# Supplementary Note: Binding-Surface Chemistry of an Antibody Fv against a DUF192 Domain-Containing Protein

## The target surface and the starting design

The antibody covers a mixed patch of the target, a DUF192 domain-containing protein from Dehalococcoidia bacterium. Greasy and aromatic side chains lie beside histidines, prolines, an asparagine and arginines, with helix, strand and loop all contributing. The binder is an Fv, with a heavy chain (HC) and a light chain (LC). Each chain is numbered sequentially from its first residue.

Target sequence: MSLKGHAFVLEIAATPAERARGLMHRESLAENAGMLFVFPQESHLNFWMKNTLISLDILYMDSAGVVVDIQTMVPQPGVPDSELRHYPSAAPAQYALEINAGLAESLGFAVGNQAYFR

Starting Fv, HC then LC: VH: QVQLVQSGAEVKKPGSSVKVSCKASGGTFRYSAISWVRQAPGQGLEWMGGIIPIFGKANYAQKFQGRVTITADESTSTAYMELSSLRSEDTAVYYCARRDFEGGFYILGVFTNLDIWGQGTTVTVSS VL: QSALTQPASVSASPGQSITISCTGTSSEVGNLNYASWYQQHPGKAPKLLIFDVSNRPSGVSHRFSGSKSGNTASLTISGLQAEDEADYYCSSDTRKYYGVFGTGTKVTVL

In silico complex, binder last:
Amino acid sequence: MSLKGHAFVLEIAATPAERARGLMHRESLAENAGMLFVFPQESHLNFWMKNTLISLDILYMDSAGVVVDIQTMVPQPGVPDSELRHYPSAAPAQYALEINAGLAESLGFAVGNQAYFR
Amino acid sequence: QVQLVQSGAEVKKPGSSVKVSCKASGGTFRYSAISWVRQAPGQGLEWMGGIIPIFGKANYAQKFQGRVTITADESTSTAYMELSSLRSEDTAVYYCARRDFEGGFYILGVFTNLDIWGQGTTVTVSS
Amino acid sequence: QSALTQPASVSASPGQSITISCTGTSSEVGNLNYASWYQQHPGKAPKLLIFDVSNRPSGVSHRFSGSKSGNTASLTISGLQAEDEADYYCSSDTRKYYGVFGTGTKVTVL
């Protein structure tokens, strides 16, 4: 996958079980690595940092691969599930990209950018 | 683990309104899609509308647009469905239902996959 | 007027297999990507059998299976038993973020 000419090597989370696991328990992520969450169709998505140890940027993308929302998510160790912060998408999305926190800003990613998945 | 408990049966006159409550037990109420589904005697299931509490705006089936109001109160983990201008054809059992699954995220805006159902609330509209 | 159409009834003898179809009849249903199936016995709330086309919730018999092709989802009940006599409904989300139920199918065990 590439975005604004920057290439990423992504793990794909496309089944319900893969999406539910996400990047839980990962202690690090290589600079150009990430996870692409693939949903069957557009919907309002909601992510959280349950059992997630590293700070992440999340990029929500519509069915065409256009970025519709960008947020930075931080770990919440020791926080009960009922108190975890949620990061709902600002618009319907079919894809969510998780990468190391700060990359979206440093690489100039913005709403309206087009991702290329091949 | 998650349960939905609905308010009791109601008998209403034509032209009045009914408000049915649905209290959830469980910590995911704010982020879960809650659907309202009715079933008239001898008839099929009919999706009326639903809400995802964090977004605050309900979605309604076109048939009920303008007569149904669906709301959520996060402080009590309770959803409400109010149906106005009642007619005899509105006599039915009214269910609330939600998707219940665990994971690193929830899929918002999906009003199917309803594995937790309330017990149903019978509403009878007669003069 | 339902956007999802099912046969009104299906019957078979114990031990046989049946398949119930659920066909999208309008553009707003899409490809049934979130198709689910419910069983309802008289006087009871519906019970989820299948979600996301083909997944069974914990505690649902392996005799129930789901699939789809194009705009048609299918529920298969293998090894039909007397307790399978019930009403069956499919459901899906629409492109406009609505839920919709199918017309329902009465299954009779002969």

In the starting design, CDR-H3 runs along the target strand from His44 to Trp48. HC Leu108 and HC Tyr106 pair with it through their backbones, while HC Phe105 sits among target Ala20, Phe37, Phe39 and Phe47. HC Tyr31 rests on His86, HC Phe55 on His44 and Pro88, and the LC covers the loop at Pro40 and Gln41. Structures and binding effects here are all model predictions, and experiments could show something different.

Each design below is compared with the parent, the best design so far.

## CDR-H3, CDR-H2 and CDR-L1

The first design carries the HC mutations G103V and Y106N. In the parent, HC Gly103 only grazes target Ala20, Trp48 and Lys50. HC Tyr106 lies against Trp48 and His86 and pairs with Asn46 through its backbone. The pair is predicted to diminish binding, and the parent stays. The model finds no reliable placement for the variant, so its new contacts cannot be read. One plausible reason is that asparagine is too small and polar to replace an aromatic ring beside Trp48 and His86, but G103V may contribute.

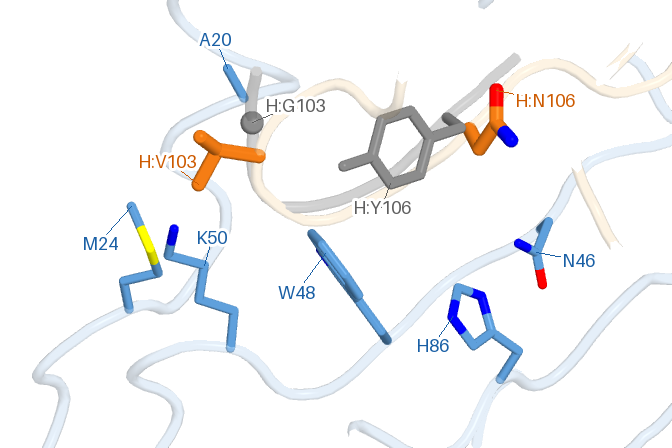
HC Y106N and G103V near target Ala20, Met24, Asn46, Trp48, Lys50 and His86, with the old side chains gray, the new ones orange and the target's residues blue. Only one of the repeated predictions is pictured each time, with dashes for its possible hydrogen bonds; some don't hold up in repeat predictions, and the text doesn't count them.

The next design combines HC F55H with LC Y34S. HC Phe55 packs against target His44 and Pro88, and LC Tyr34 against Pro40 and Gln41. Predicted affinity falls, so neither mutation is kept. Again there is no trustworthy placement to inspect. Both mutations replace a large aromatic with something more polar, and serine is also much smaller, which may cost packing; the two effects cannot be separated.

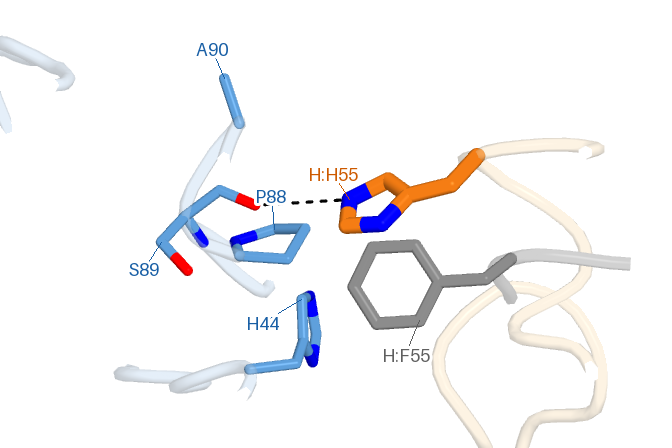
HC F55H near target His44, Pro88, Ser89 and Ala90.

## The end of CDR-H3 and the light-chain loops

Four mutations come together in the following design: HC F101I and G109D, and LC G30S and D52I. In the parent, HC Gly109 just reaches target His44, and the other three residues have no steady target contact. This design is predicted to bind much more tightly, and it becomes the parent. HC Asp109 now packs on Ser43 and His44 and hydrogen-bonds to both the side chain and the backbone of His44. LC Ile52 lightly meets Pro16, Arg19 and Pro40, while HC Ile101 and LC Ser30 still touch nothing steadily. Elsewhere, HC Phe105 leaves Phe47 for Trp48 and His86 and gains a backbone hydrogen bond to Asn46, and LC Tyr97 loses Pro92. An acidic side chain suits a histidine neighbor, so Asp109 is a likely contributor, though this design does not isolate it.

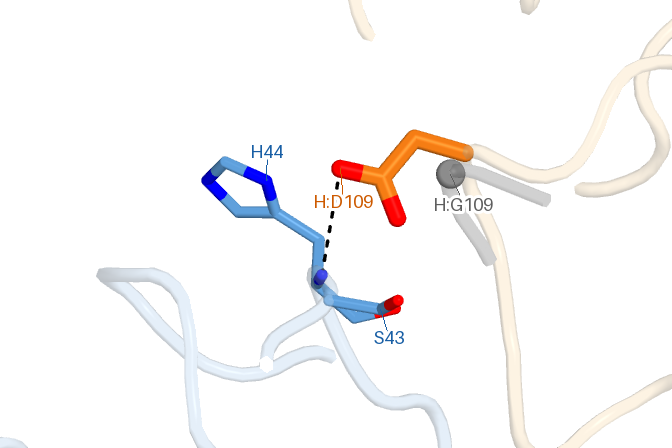
HC G109D near target Ser43 and His44.

HC L114A and LC G99A follow. Neither parent residue makes a steady contact with the target. The predicted effect is strongly negative, and the parent is retained. The variant has no dependable placement, and the parent's contacts do not explain the size of the loss.

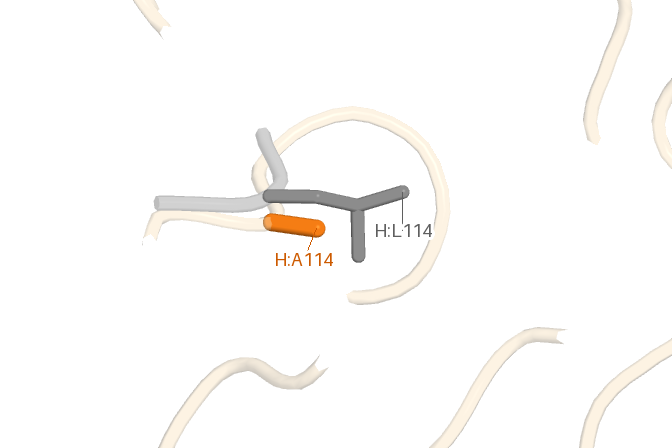
HC L114A, with the variant laid onto the earlier design's pose and no target residue close enough to be drawn.

## CDR-H1, CDR-H2 and CDR-L2 around the central loop

The next design pairs HC Y31F with LC I52V. HC Tyr31 packs on target His86; LC Ile52 lightly meets Pro16, Arg19 and Pro40. It is predicted to bind more weakly than the parent, which remains in place. HC Phe31 still covers His86, and LC Val52 packs on Pro16, while HC Leu108 gives up Leu45. These small changes do not clearly explain the result.

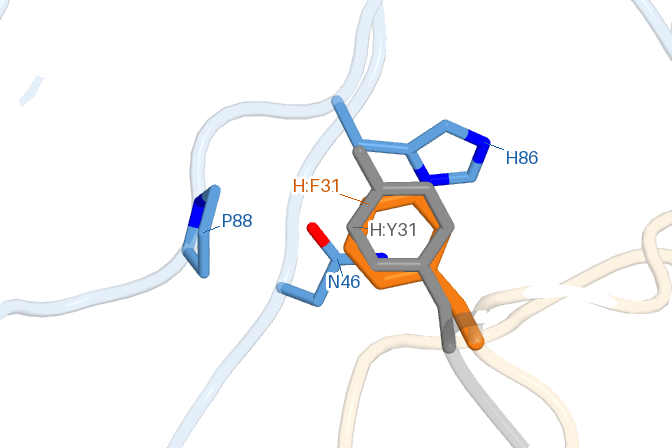
HC Y31F near target Asn46, His86 and Pro88.

HC F55V and L108I are tested together. HC Phe55 packs on target His44, while HC Leu108 pairs with His44 through its backbone and packs on His44, Leu45 and Asn46. Predicted affinity falls sharply, and both mutations are dropped. HC Val55 has no steady contact, and HC Ile108 keeps its backbone pairing but loses Leu45. HC Gly103 and Gly104 gain backbone bonds to Trp48, yet HC Phe105 leaves Asn46, Trp48 and His86 for Arg19. Valine is probably too small to replace the phenylalanine's contact, although L108I is not cleared.

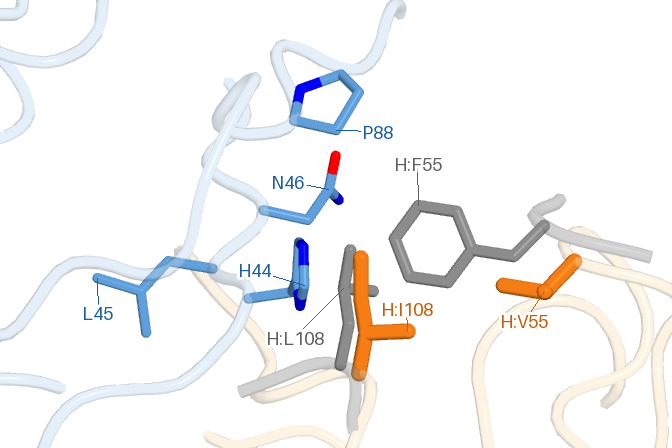
HC L108I and F55V near target His44, Leu45, Asn46 and Pro88.

Another design joins HC D109G to LC N55W. HC Asp109 packs on target Ser43 and His44 and hydrogen-bonds to His44; LC Asn55 packs on Pro16. The design is predicted to diminish binding greatly, so the parent is unchanged. No reliable placement emerges. Glycine has no side chain with which to replace aspartate's contacts, a likely cost, but the bulky Trp55 could also be responsible.

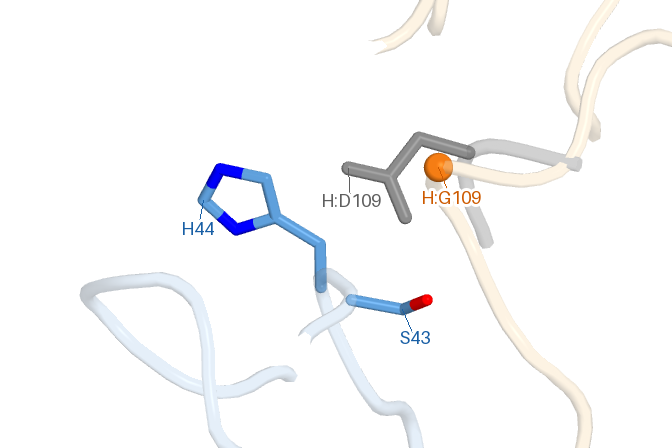
HC D109G near target Ser43 and His44.

## The center of CDR-H3

HC F105Y and Y106F exchange two neighboring aromatics. HC Phe105 packs on target Trp48 and His86 and makes a backbone hydrogen bond to Asn46. HC Tyr106 packs on Arg19, Ala20, Phe39 and Phe47, its side chain bonds to the backbone of Arg19 and Ala20, and its own backbone pairs with Asn46. The swap is predicted to boost binding, and this design becomes the parent. HC Phe106 keeps the packing and the pairing but not the side-chain bonds, while HC Tyr105 retains only its backbone bond to Asn46. The contact list shrinks, so it does not account for the gain; phenylalanine's lack of a polar group may suit the greasy surroundings of position 106.

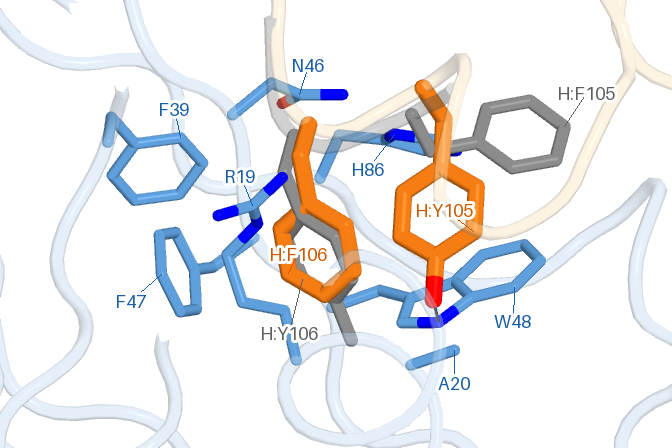
HC Y106F and F105Y near target Arg19, Ala20, Phe39, Asn46, Phe47, Trp48 and His86.

The next design has HC F106Y and D109G. HC Phe106 holds the contacts just described, and HC Asp109 packs on target Ser43 and His44 and bonds to the backbone of His44. Predicted binding is far weaker, and the parent stands. HC Tyr106 keeps its backbone pairing but now packs on Asn46 and His86, and HC Gly109 has no steady contact. HC Tyr105 gains Ala20 and Phe47 but loses its backbone bond to Asn46. The missing aspartate is again a likely cost, with F106Y as a possible second one.

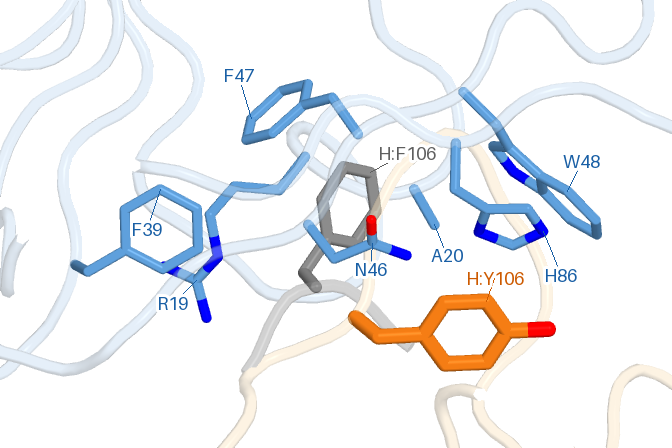
HC F106Y near target Arg19, Ala20, Phe39, Asn46, Phe47, Trp48 and His86.

HC G104S and I107F are then combined. HC Gly104 has no steady target contact, and HC Ile107 packs on Phe39. Predicted affinity rises, and both mutations enter the parent. HC Ser104 pairs with target Ala20 and Trp48 through its backbone, and its side chain bonds to the backbone of Ala20. HC Phe107 spreads over Phe39, Ser43 and Leu45. HC Thr28 reaches Trp48, HC Gly103 gains a backbone bond to Trp48, and HC Tyr105 bonds to Arg19. In exchange, HC Phe55 loses His44, HC Tyr105 its backbone bond to Asn46, and HC Phe106 its packing on Arg19. The larger hydrophobic ring at 107 and the polar side chain at 104 both plausibly help; their shares are unknown.

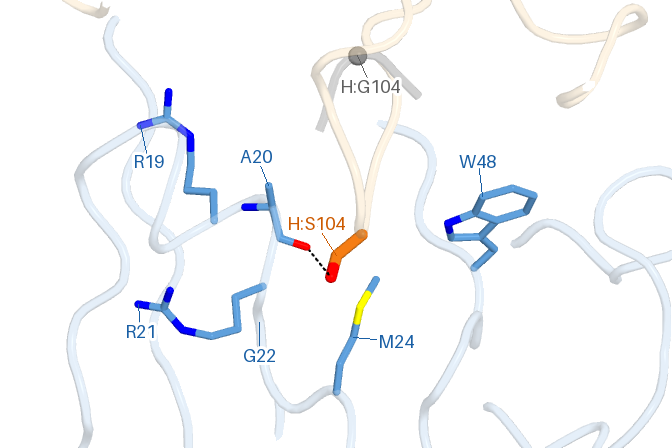
HC G104S near target Arg19, Ala20, Arg21, Gly22, Met24 and Trp48, with the old binder laid onto the new pose.

## CDR-H3 with CDR-L2

This design carries HC F107Y and LC I52R. HC Phe107 packs on target Phe39, Ser43 and Leu45, and LC Ile52 on Pro16. The predicted effect is strongly negative, leaving the parent as it was. HC Tyr107 keeps the same three neighbors, whereas LC Arg52 sits close to Arg19. Repulsion between these like charges is the likelier reason, although F107Y cannot be excluded. HC Thr28 and Phe106 also lose Trp48, while HC Leu108 gains Leu45.

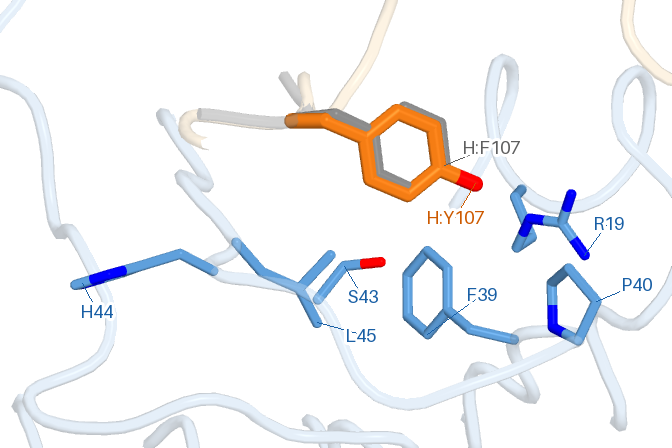
HC F107Y near target Arg19, Phe39, Pro40, Ser43, His44 and Leu45.

## CDR-H1 and its neighbors

Four mutations are made at once: HC Y31I and F106L, and LC N33R and F51M. HC Tyr31 packs on target His86. HC Phe106 packs on Asn46, Trp48 and His86 and pairs with Asn46. LC Asn33 packs on Pro40 and bonds to Gln41, and LC Phe51, a framework residue, packs on Pro16. The set is predicted to bind more weakly, and none of it is adopted. HC Ile31 touches Trp48 and His86, and LC Arg33 reaches Gln41, Glu42 and Ser43. However, HC Leu106 keeps only its backbone pairing, and LC Met51 loses Pro16. Lost aromatic packing at these last two positions is a reasonable explanation, though not an isolated one.

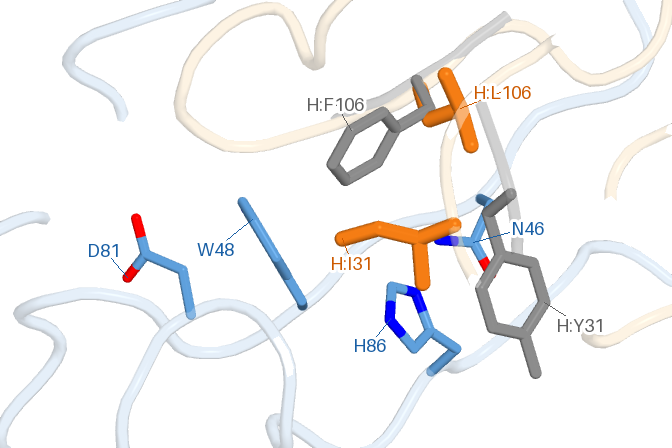
HC F106L and Y31I near target Asn46, Trp48, Asp81 and His86.

HC Y31E and I54L come next. HC Tyr31 packs on target His86, and HC Ile54 has no steady contact. Predicted affinity falls, and the parent holds. Yet HC Glu31 packs on Trp48 and His86 and hydrogen-bonds to His86, HC Leu54 also packs on His86, and HC Leu108 gains Leu45. HC Thr28 moves from Trp48 to Asp81. Contacts are gained overall, so they do not explain the loss.

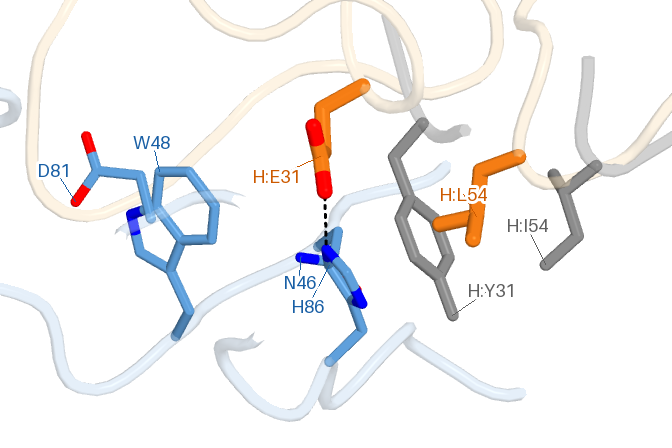
HC Y31E and I54L near target Asn46, Trp48, Asp81 and His86.

The following design combines HC Y31E, S104G, F106Y and D109N. HC Tyr31 and Phe106 hold the contacts described above, HC Ser104 bonds to target Ala20 and Trp48, and HC Asp109 engages Ser43 and His44. Binding is predicted to be much weaker, and the parent is kept. The whole pose shifts. HC Glu31 only skims Trp48, HC Gly104 loses Ala20, and HC Asn109 is left with a slight touch on His44. HC Tyr106 turns to Arg19, Phe39 and Phe47, while HC Tyr105 trades Arg19 for Ala20 and Arg21. Asparagine resembles aspartate in size but lacks its charge, which may matter beside His44; the other three mutations blur the cause.

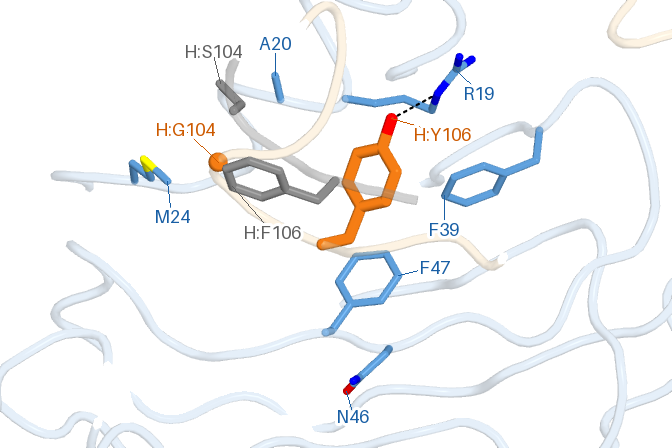
HC F106Y and S104G near target Arg19, Ala20, Met24, Phe39, Asn46 and Phe47, with the old binder laid onto the new pose.

## What this target wants from a binder

The best design overall is the one that added HC G104S and I107F. Relative to the start, it carries HC F101I, G104S, F105Y, Y106F, I107F and G109D, with LC G30S and D52I, and it is predicted to bind far more tightly.

Final Fv, HC then LC: VH: QVQLVQSGAEVKKPGSSVKVSCKASGGTFRYSAISWVRQAPGQGLEWMGGIIPIFGKANYAQKFQGRVTITADESTSTAYMELSSLRSEDTAVYYCARRDIEGSYFFLDVFTNLDIWGQGTTVTVSS VL: QSALTQPASVSASPGQSITISCTGTSSEVSNLNYASWYQQHPGKAPKLLIFIVSNRPSGVSHRFSGSKSGNTASLTISGLQAEDEADYYCSSDTRKYYGVFGTGTKVTVL

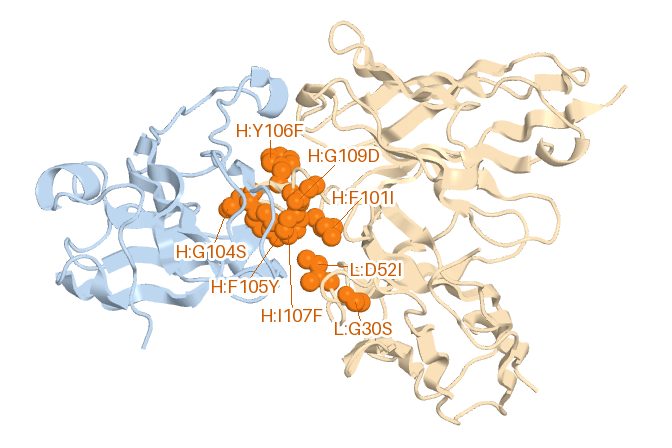
The whole final complex, with the target pale blue, the binder pale orange and the side chains that differ from the start shown as orange spheres.

The predictions favor a CDR-H3 that pairs with the target strand and fills the surface around it. HC position 106 favors an aromatic, with phenylalanine ahead of tyrosine, asparagine and leucine, though every comparison included other mutations. At HC 107, phenylalanine covers target Phe39, Ser43 and Leu45; tyrosine there remains unresolved. HC 109 favors an acidic side chain facing Ser43 and His44: every design that removes the aspartate is predicted to do much worse, always with company. Serine at HC 104 accompanies a gain, and its removal a loss, again in combination.

Around this core, the predictions favor keeping HC Tyr31 against His86, since phenylalanine, isoleucine and glutamate all appear in weaker designs. Small or polar replacements for HC Phe55 also fare poorly, even though that residue has no steady target contact in the final design. On the LC, Asn33 and Tyr34 cover Pro40 and Gln41, while Phe51, Ile52 and Asn55 lie on Pro16. An uncharged, greasy side chain seems to suit LC 52, and a positive charge near target Arg19 is best avoided. Finally, HC Leu114 and LC Gly99 deserve caution: neither touches the target, yet changing them together carries a large predicted cost.